Shaping a minibinder against ribosomal protein S18-alanine N-acetyltransferase

A site that mixes nonpolar patches with charged groups poses a chemical problem: a binder must cover the greasy surfaces without stranding polar atoms away from water or a partner. The site considered here, on ribosomal protein S18-alanine N-acetyltransferase from Peptoniphilus, sets aromatic and aliphatic side chains among several carboxylates. A 64-residue minibinder meets it with two helices, a loop and a short C-terminal strand.

Target sequence: MNGEFRIRKARTEDVDAIFKIEESSFDDAWSKKLITSVLENEFAHNYVAENEKLDLVGYIFISEILGDVSVDNIAVDKNYRGIGISKLLMDKLIDLYGNNPITLEVRTDNIEAVNLYKRYGFAESGLRKDYYGLGIDAIIMWRR

Starting binder sequence: MDEEKRRILEELIEEIKEILEDDDNGDLDEDEKDFLKLILRFIYRILGLDDDDDFNYPKPQIQI

Predicted structure:
Amino acid sequence: MNGEFRIRKARTEDVDAIFKIEESSFDDAWSKKLITSVLENEFAHNYVAENEKLDLVGYIFISEILGDVSVDNIAVDKNYRGIGISKLLMDKLIDLYGNNPITLEVRTDNIEAVNLYKRYGFAESGLRKDYYGLGIDAIIMWRR
Amino acid sequence: MDEEKRRILEELIEEIKEILEDDDNGDLDEDEKDFLKLILRFIYRILGLDDDDDFNYPKPQIQI
Repeated sequence: MNGEFRIRKARTEDVDAIFKIEESSFDDAWSKKLITSVLENEFAHNYVAENEKLDLVGYIFISEILGDVSVDNIAVDKNYRGIGISKLLMDKLIDLYGNNPITLEVRTDNIEAVNLYKRYGFAESGLRKDYYGLGIDAIIMWRR
Repeated sequence: MDEEKRRILEELIEEIKEILEDDDNGDLDEDEKDFLKLILRFIYRILGLDDDDDFNYPKPQIQI
């Protein structure tokens, strides 16, 4: 078992490591240039999870507009899933923004993510039809 | 939400849409447009509006 994991603010130098996880996690992965743009956004609040060897094992992209908060992207390296990394990322989100309304969108078939978000106080508030293509809808969730 | 916040967000929607629909400039590449689309989608959630299907939005990515 590796040692402790930690959460730290993402840096522009993290682009390649983040893209590696993104590309291996999603069929429609964000491009490296989009990830770069998000990391360079002065209004974004992005964090990464690291193991003891300082390998990136997960990340969360957070943005804020006029007091509302969005989780725009969250992923855990497939080799590190199921051991609590997503909890560390979500705990950081709540530590920073637990007093703000928070919103996200999630695929209807991602039951594990939907259940995790409900445990953190998110509730379903809307639906976007065919948002992920191929007849796969997105659920809009809010934590208020 | 107060009326001032709603007005600001509605104006921002129109500004972003105008930028995304402007073929004359060609100053933005597709990834820069995708960043603006992320902002636009967030604003639609804030306002409780359905997004316009004219754009190809980058998908929020969640894998935990």

All structures and changes in binding described here come from computation, and none has been checked by experiment. Each candidate is made from, and compared with, the current lead, initially the starting design.

The first candidate combines the binder loop substitutions D50N and P58L, and predicted binding is unchanged. Binder D50 only grazes target R128, whereas N50 rests against target I140. Leucine at position 58 covers target L34, as proline does, so one nonpolar contact replaces another. Neither substitution is kept.

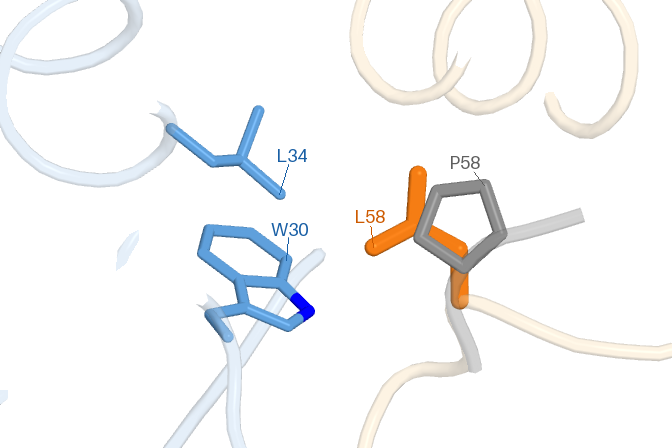
P58L near target W30 and L34, with the old side chain in gray, the new one in orange and target residues in blue. Only one of the repeated predictions is pictured each time, with dashes for its possible hydrogen bonds; the text goes by what most predictions agree on, which may be fewer bonds.

Pairing R41Q in the second helix with K59V in the loop also leaves predicted binding about the same. Glutamine preserves the hydrogen bond to target Y131 and removes a positive charge near target R128, but gives up packing against target E105 and Y131. Valine retains the backbone hydrogen bond to target W30 and contact with Y132 while losing Y131. Gains and losses may cancel, and the current lead stands.

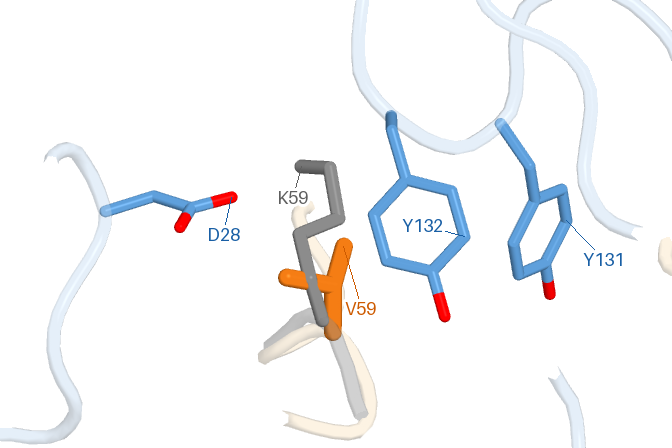
K59V beside target D28, Y131 and Y132.

The loop substitution P60D has no appreciable effect on predicted affinity. Aspartate keeps the backbone hydrogen bond to target Y132, loses proline's contact with target Y131 and brings a negative charge close to target E105. The contacts do not explain why this apparent repulsion is tolerated. The substitution is not retained.

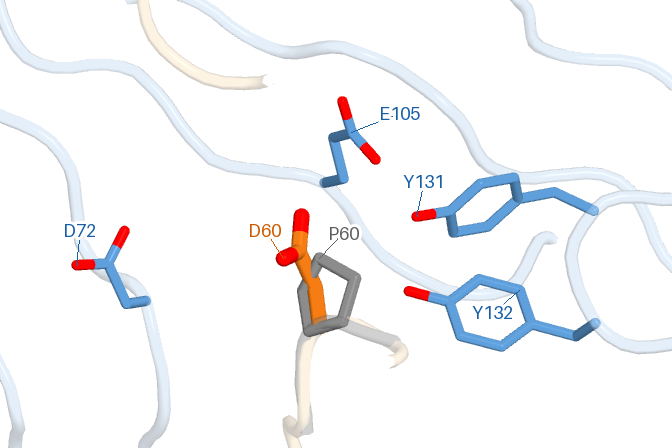
P60D among target D72, E105, Y131 and Y132.

With I43L in the second helix, predicted binding is again unchanged. Isoleucine scarcely reaches target I65, while its isomer leucine lies against it. This added contact seems too peripheral to matter, and the starting design remains the current lead.

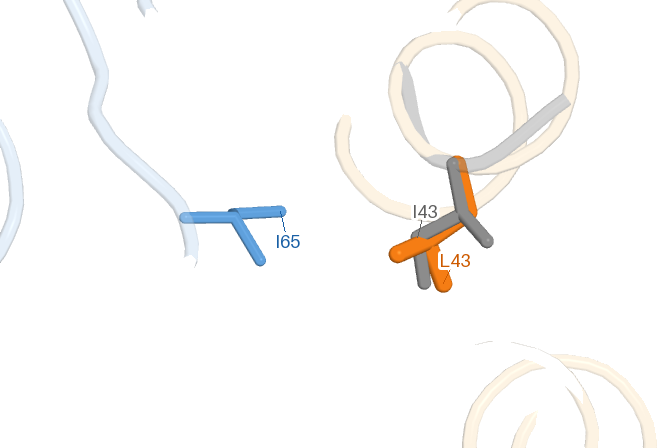
I43L next to target I65.

The loop substitution P60I is expected to enhance affinity. Proline lies against target E105 and Y131, with a backbone hydrogen bond to Y132. Isoleucine lies against target D72 and E105, and its backbone bonds to Y131 as well as Y132. Elsewhere, binder R45 gains a salt bridge to target D72 while losing its hydrogen bond to T103, and binder Q61 trades a hydrogen bond with target D28 for one with E22.

Replacing proline frees a backbone amide and relaxes the chain's geometry, but aspartate does so too without predicted benefit. The branched, nonpolar side chain therefore probably helps seat the loop. This candidate becomes the current lead.

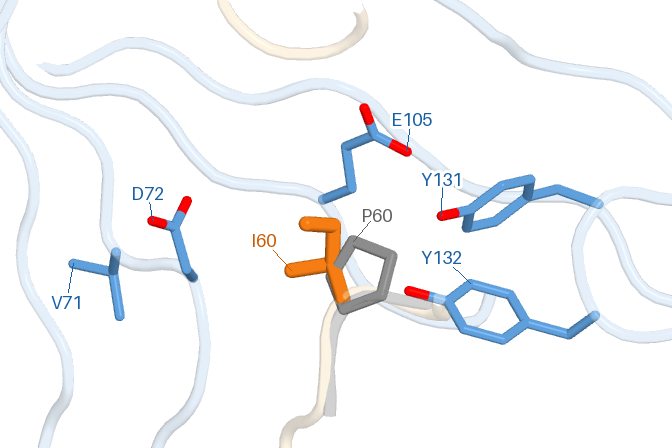
P60I with target V71, D72, E105, Y131 and Y132.

Introducing D31Q in the second helix together with Q61Y in the strand reduces predicted binding. Binder Q31 still touches target K33 but lacks aspartate's hydrogen bonds to target S31 and the L34 backbone. Binder Q61 hydrogen-bonds to target E22 and the D28 backbone, and pairs its own backbone with target D72 and I74. Tyrosine loses these bonds and simply leans on target F26 and D28. Disrupted strand pairing is a plausible cause, although either substitution could contribute, and both are dropped.

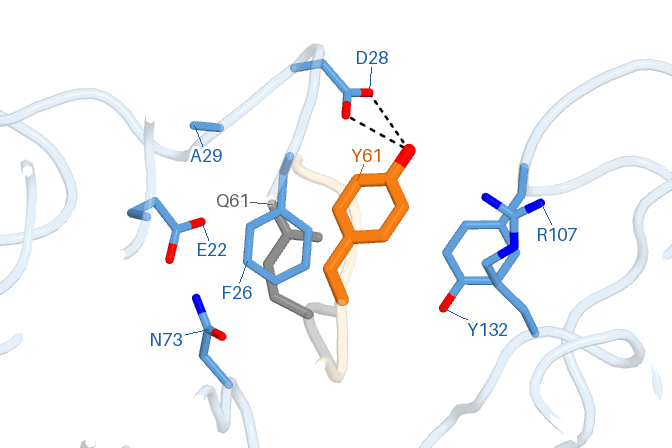
Q61Y near target E22, F26, D28 and N73.

The next candidate carries R41Q in the second helix and I62S in the strand, and predicted binding is improved. In the current lead, binder R41 forms a salt bridge with target E105 but sits near the like charge of target R128. Neutral glutamine instead hydrogen-bonds to target R128 and Y131. At position 62, serine gives up isoleucine's packing against target I74 and Y117 and its backbone bond to N110. It stays against target V106 and forms a hydrogen bond with Y117.

Both substitutions plausibly suit the polar groups around them. R41Q gives no predicted gain in its earlier pairing with K59V, but neither substitution is tested alone, so the credit belongs to the pair. The current lead now carries R41Q, P60I and I62S.

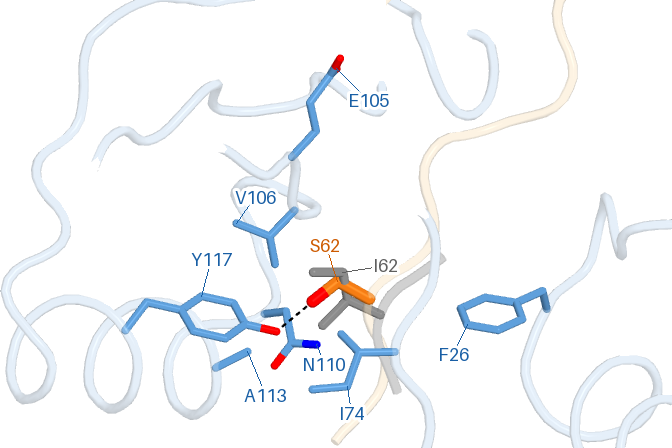
I62S among target I74, V106, N110 and Y117.

R45V, in the second helix, leaves expected affinity essentially level. Arginine forms salt bridges with target D72 and E105 and a hydrogen bond with S70, whereas valine offers only packing against target T103 and W142. The salt bridges may do little more than repay the cost of removing their charges from water. The current lead is retained.

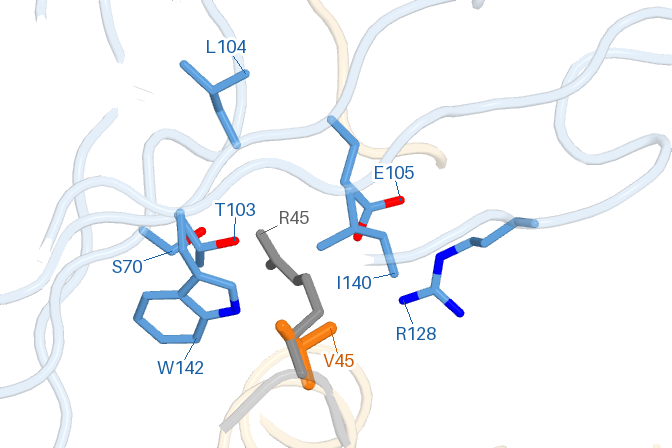
R45V facing target S70, T103, E105 and W142.

Predicted binding is likewise unchanged by R45K. Lysine preserves the salt bridge to target E105 and hydrogen-bonds to T103, but loses arginine's links to target S70 and D72. Together with the valine result, this suggests that position 45 has no strict need for arginine or even for charge. Arginine stays.

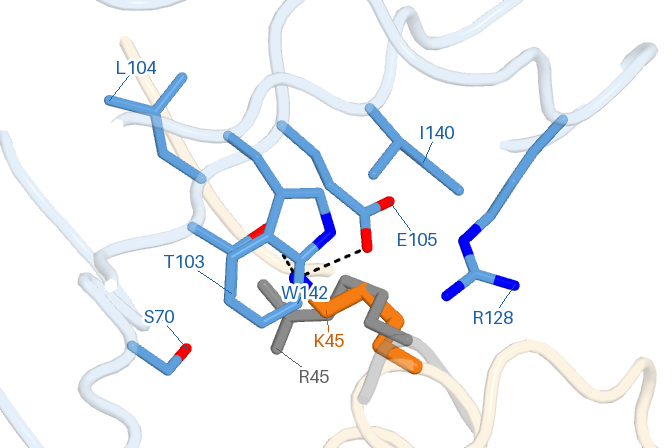
R45K facing target S70, T103, E105 and I140.

L38Y, also in the second helix, is expected to reduce affinity sharply. Leucine sits against the nonpolar target residues W30 and L34. Tyrosine keeps target W30, leaves L34, reaches V38 and hydrogen-bonds to D72. Along the same helix, however, binder D34, F42 and I46 lose contact with target L34, T103 and W142, respectively. The larger ring may displace the helix, at a cost that a new hydrogen bond cannot recover. The candidate is discarded.

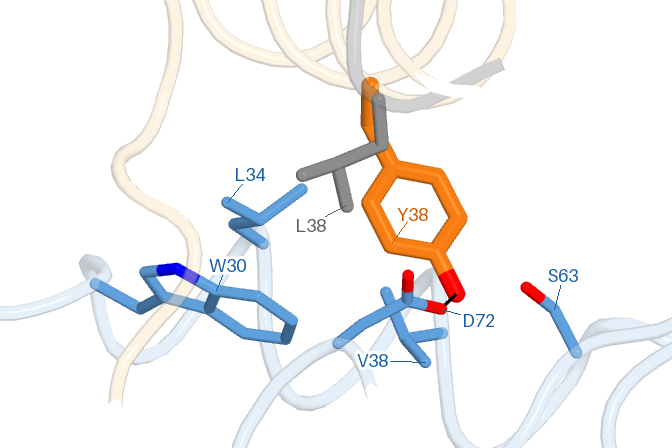
L38Y among target W30, L34, V38 and D72.

When L38I in the helix is combined with S62T in the strand, predicted binding holds steady. Isoleucine maintains leucine's contacts with target W30 and L34 and also touches D72. Threonine keeps serine's hydrogen bond to target Y117, adds one to the E105 backbone and gains packing against target I74 and Y117. Both substitutions conserve side-chain character, which may explain the tolerance. Neither is carried forward.

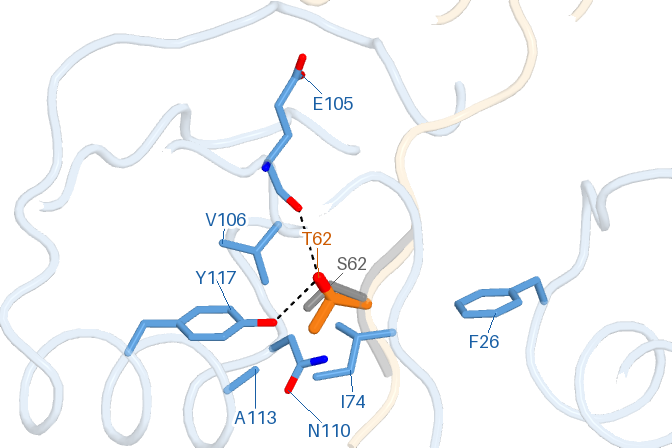
S62T near target I74, E105, V106 and Y117.

The loop substitution D51P makes little difference to predicted affinity. Aspartate's salt bridge to target R128 disappears, and proline hardly reaches that residue. An ion pair on a loop may contribute little when water competes for both partners. The current lead keeps D51.

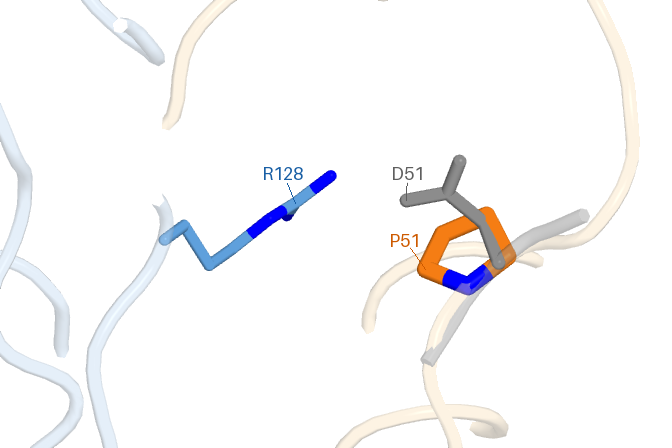
D51P beside target R128.

With I46Y in the second helix, predicted binding is greatly reduced. Isoleucine fits against target I65, D68 and W142, of which tyrosine retains only D68. Binder I8 in the first helix also parts from target L66, and binder R45 ends up near the like charge of target R128. Contact with target W142 is lost without penalty in the position 45 candidates, so the likelier cause is a poor fit of the long ring around target I65 and L66. Isoleucine stays.

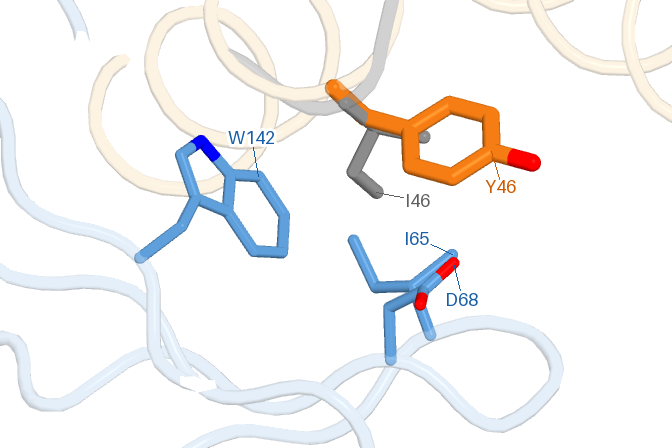
I46Y with target I65, D68 and W142.

Together, the strand substitutions Q61R and Q63N are expected to reduce affinity. Arginine replaces glutamine's hydrogen bond to target E22 with salt bridges to E22 and D28. At position 63, asparagine exchanges packing against target R81 for a hydrogen bond and also bonds to the target S25 backbone. Strand pairing survives at both positions, although binder K59 loses target D28 and binder I46 loses target W142. These contacts do not clearly explain the decline, and the pair is set aside.

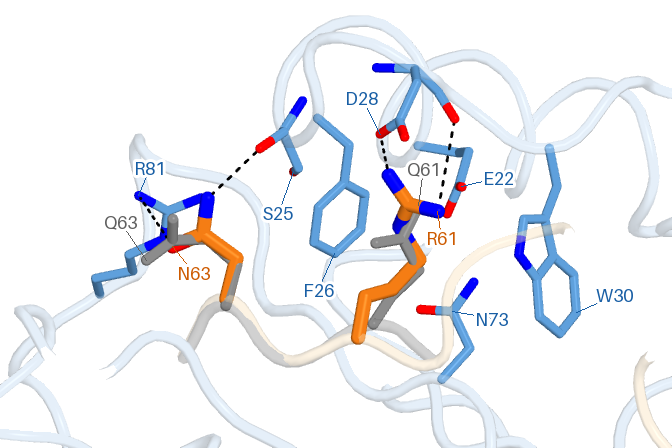
Q61R and Q63N near target E22, S25, F26, D28 and R81.

A candidate with F35H in the second helix and Q61H in the strand shows no clear change in predicted binding. Binder H35 keeps phenylalanine's contact with target V38, loses N41 and hydrogen-bonds to S37. Binder H61 hydrogen-bonds to target E22 and D28 and preserves backbone pairing with target D72 and I74. Compact and polar, histidine appears able to reproduce much of glutamine's role. The current lead is not replaced.

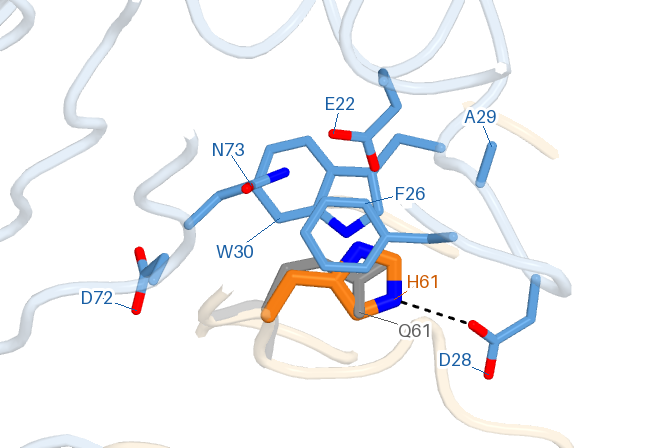
Q61H among target E22, F26, D28, D72 and N73.

Combining F42I in the second helix with K59N in the loop lowers expected affinity. Phenylalanine spans a broad target surface comprising S63, E64, I65, D68, V69, S70 and T103, while isoleucine reaches only target I65, S70 and D72. Asparagine preserves most of lysine's contacts but loses target D28. The smaller footprint at position 42 is a reasonable explanation, though the paired substitutions prevent a firm assignment. Neither is adopted.

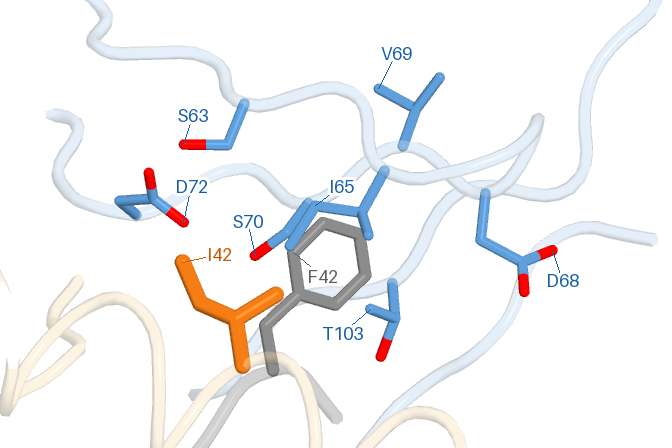
F42I against target S63, I65, S70, D72 and T103.

On its own, S62T in the strand leaves predicted binding unchanged. Threonine retains serine's contact with target V106 and hydrogen bond to Y117, and adds packing against target I74 and Y117. There appears to be room for its extra methyl group but little reward, so serine stays.

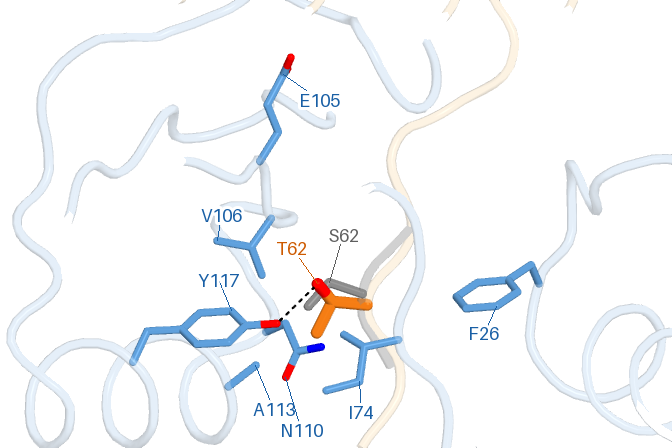
S62T beside target I74, V106 and Y117.

The best design overall carries R41Q, P60I and I62S. Its predicted binding is greatly improved over the start, and its interface is modelled with confidence.

Final binder sequence: MDEEKRRILEELIEEIKEILEDDDNGDLDEDEKDFLKLILQFIYRILGLDDDDDFNYPKIQSQI

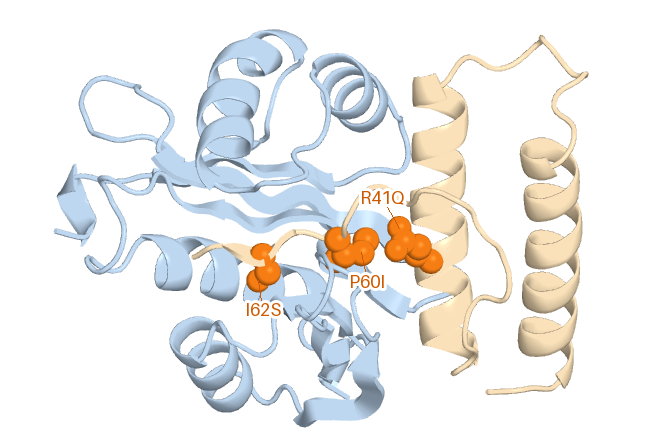
The final complex, with the target in pale blue, the binder in pale orange and the side chains from R41Q, P60I and I62S as orange spheres.

The predictions favor a binder whose second helix presents closely fitting nonpolar side chains: leucine or isoleucine at position 38 against target W30 and L34, isoleucine at 46 against target I65, and probably phenylalanine at 42 across the target's strands. In the loop, they favor isoleucine over proline or aspartate at 60. They also favor, as a pair, neutral glutamine at 41 beside target R128 and a small hydroxyl-bearing residue at 62 beside target Y117. The binder strand pairs with the target backbone through positions 61 and 63, with glutamine or histidine suitable at 61, and binder I64 rests among target I74, A113 and L116.

The clearest things to avoid are tyrosines at binder positions 38 and 46. Long or bulky replacements at 61 are also suspect, though that evidence comes only from paired substitutions. The salt bridges from binder positions 45 and 51 can each be given up at little predicted cost, so side-chain fit and well-placed hydrogen bonds appear to matter more at this site than added charge pairs.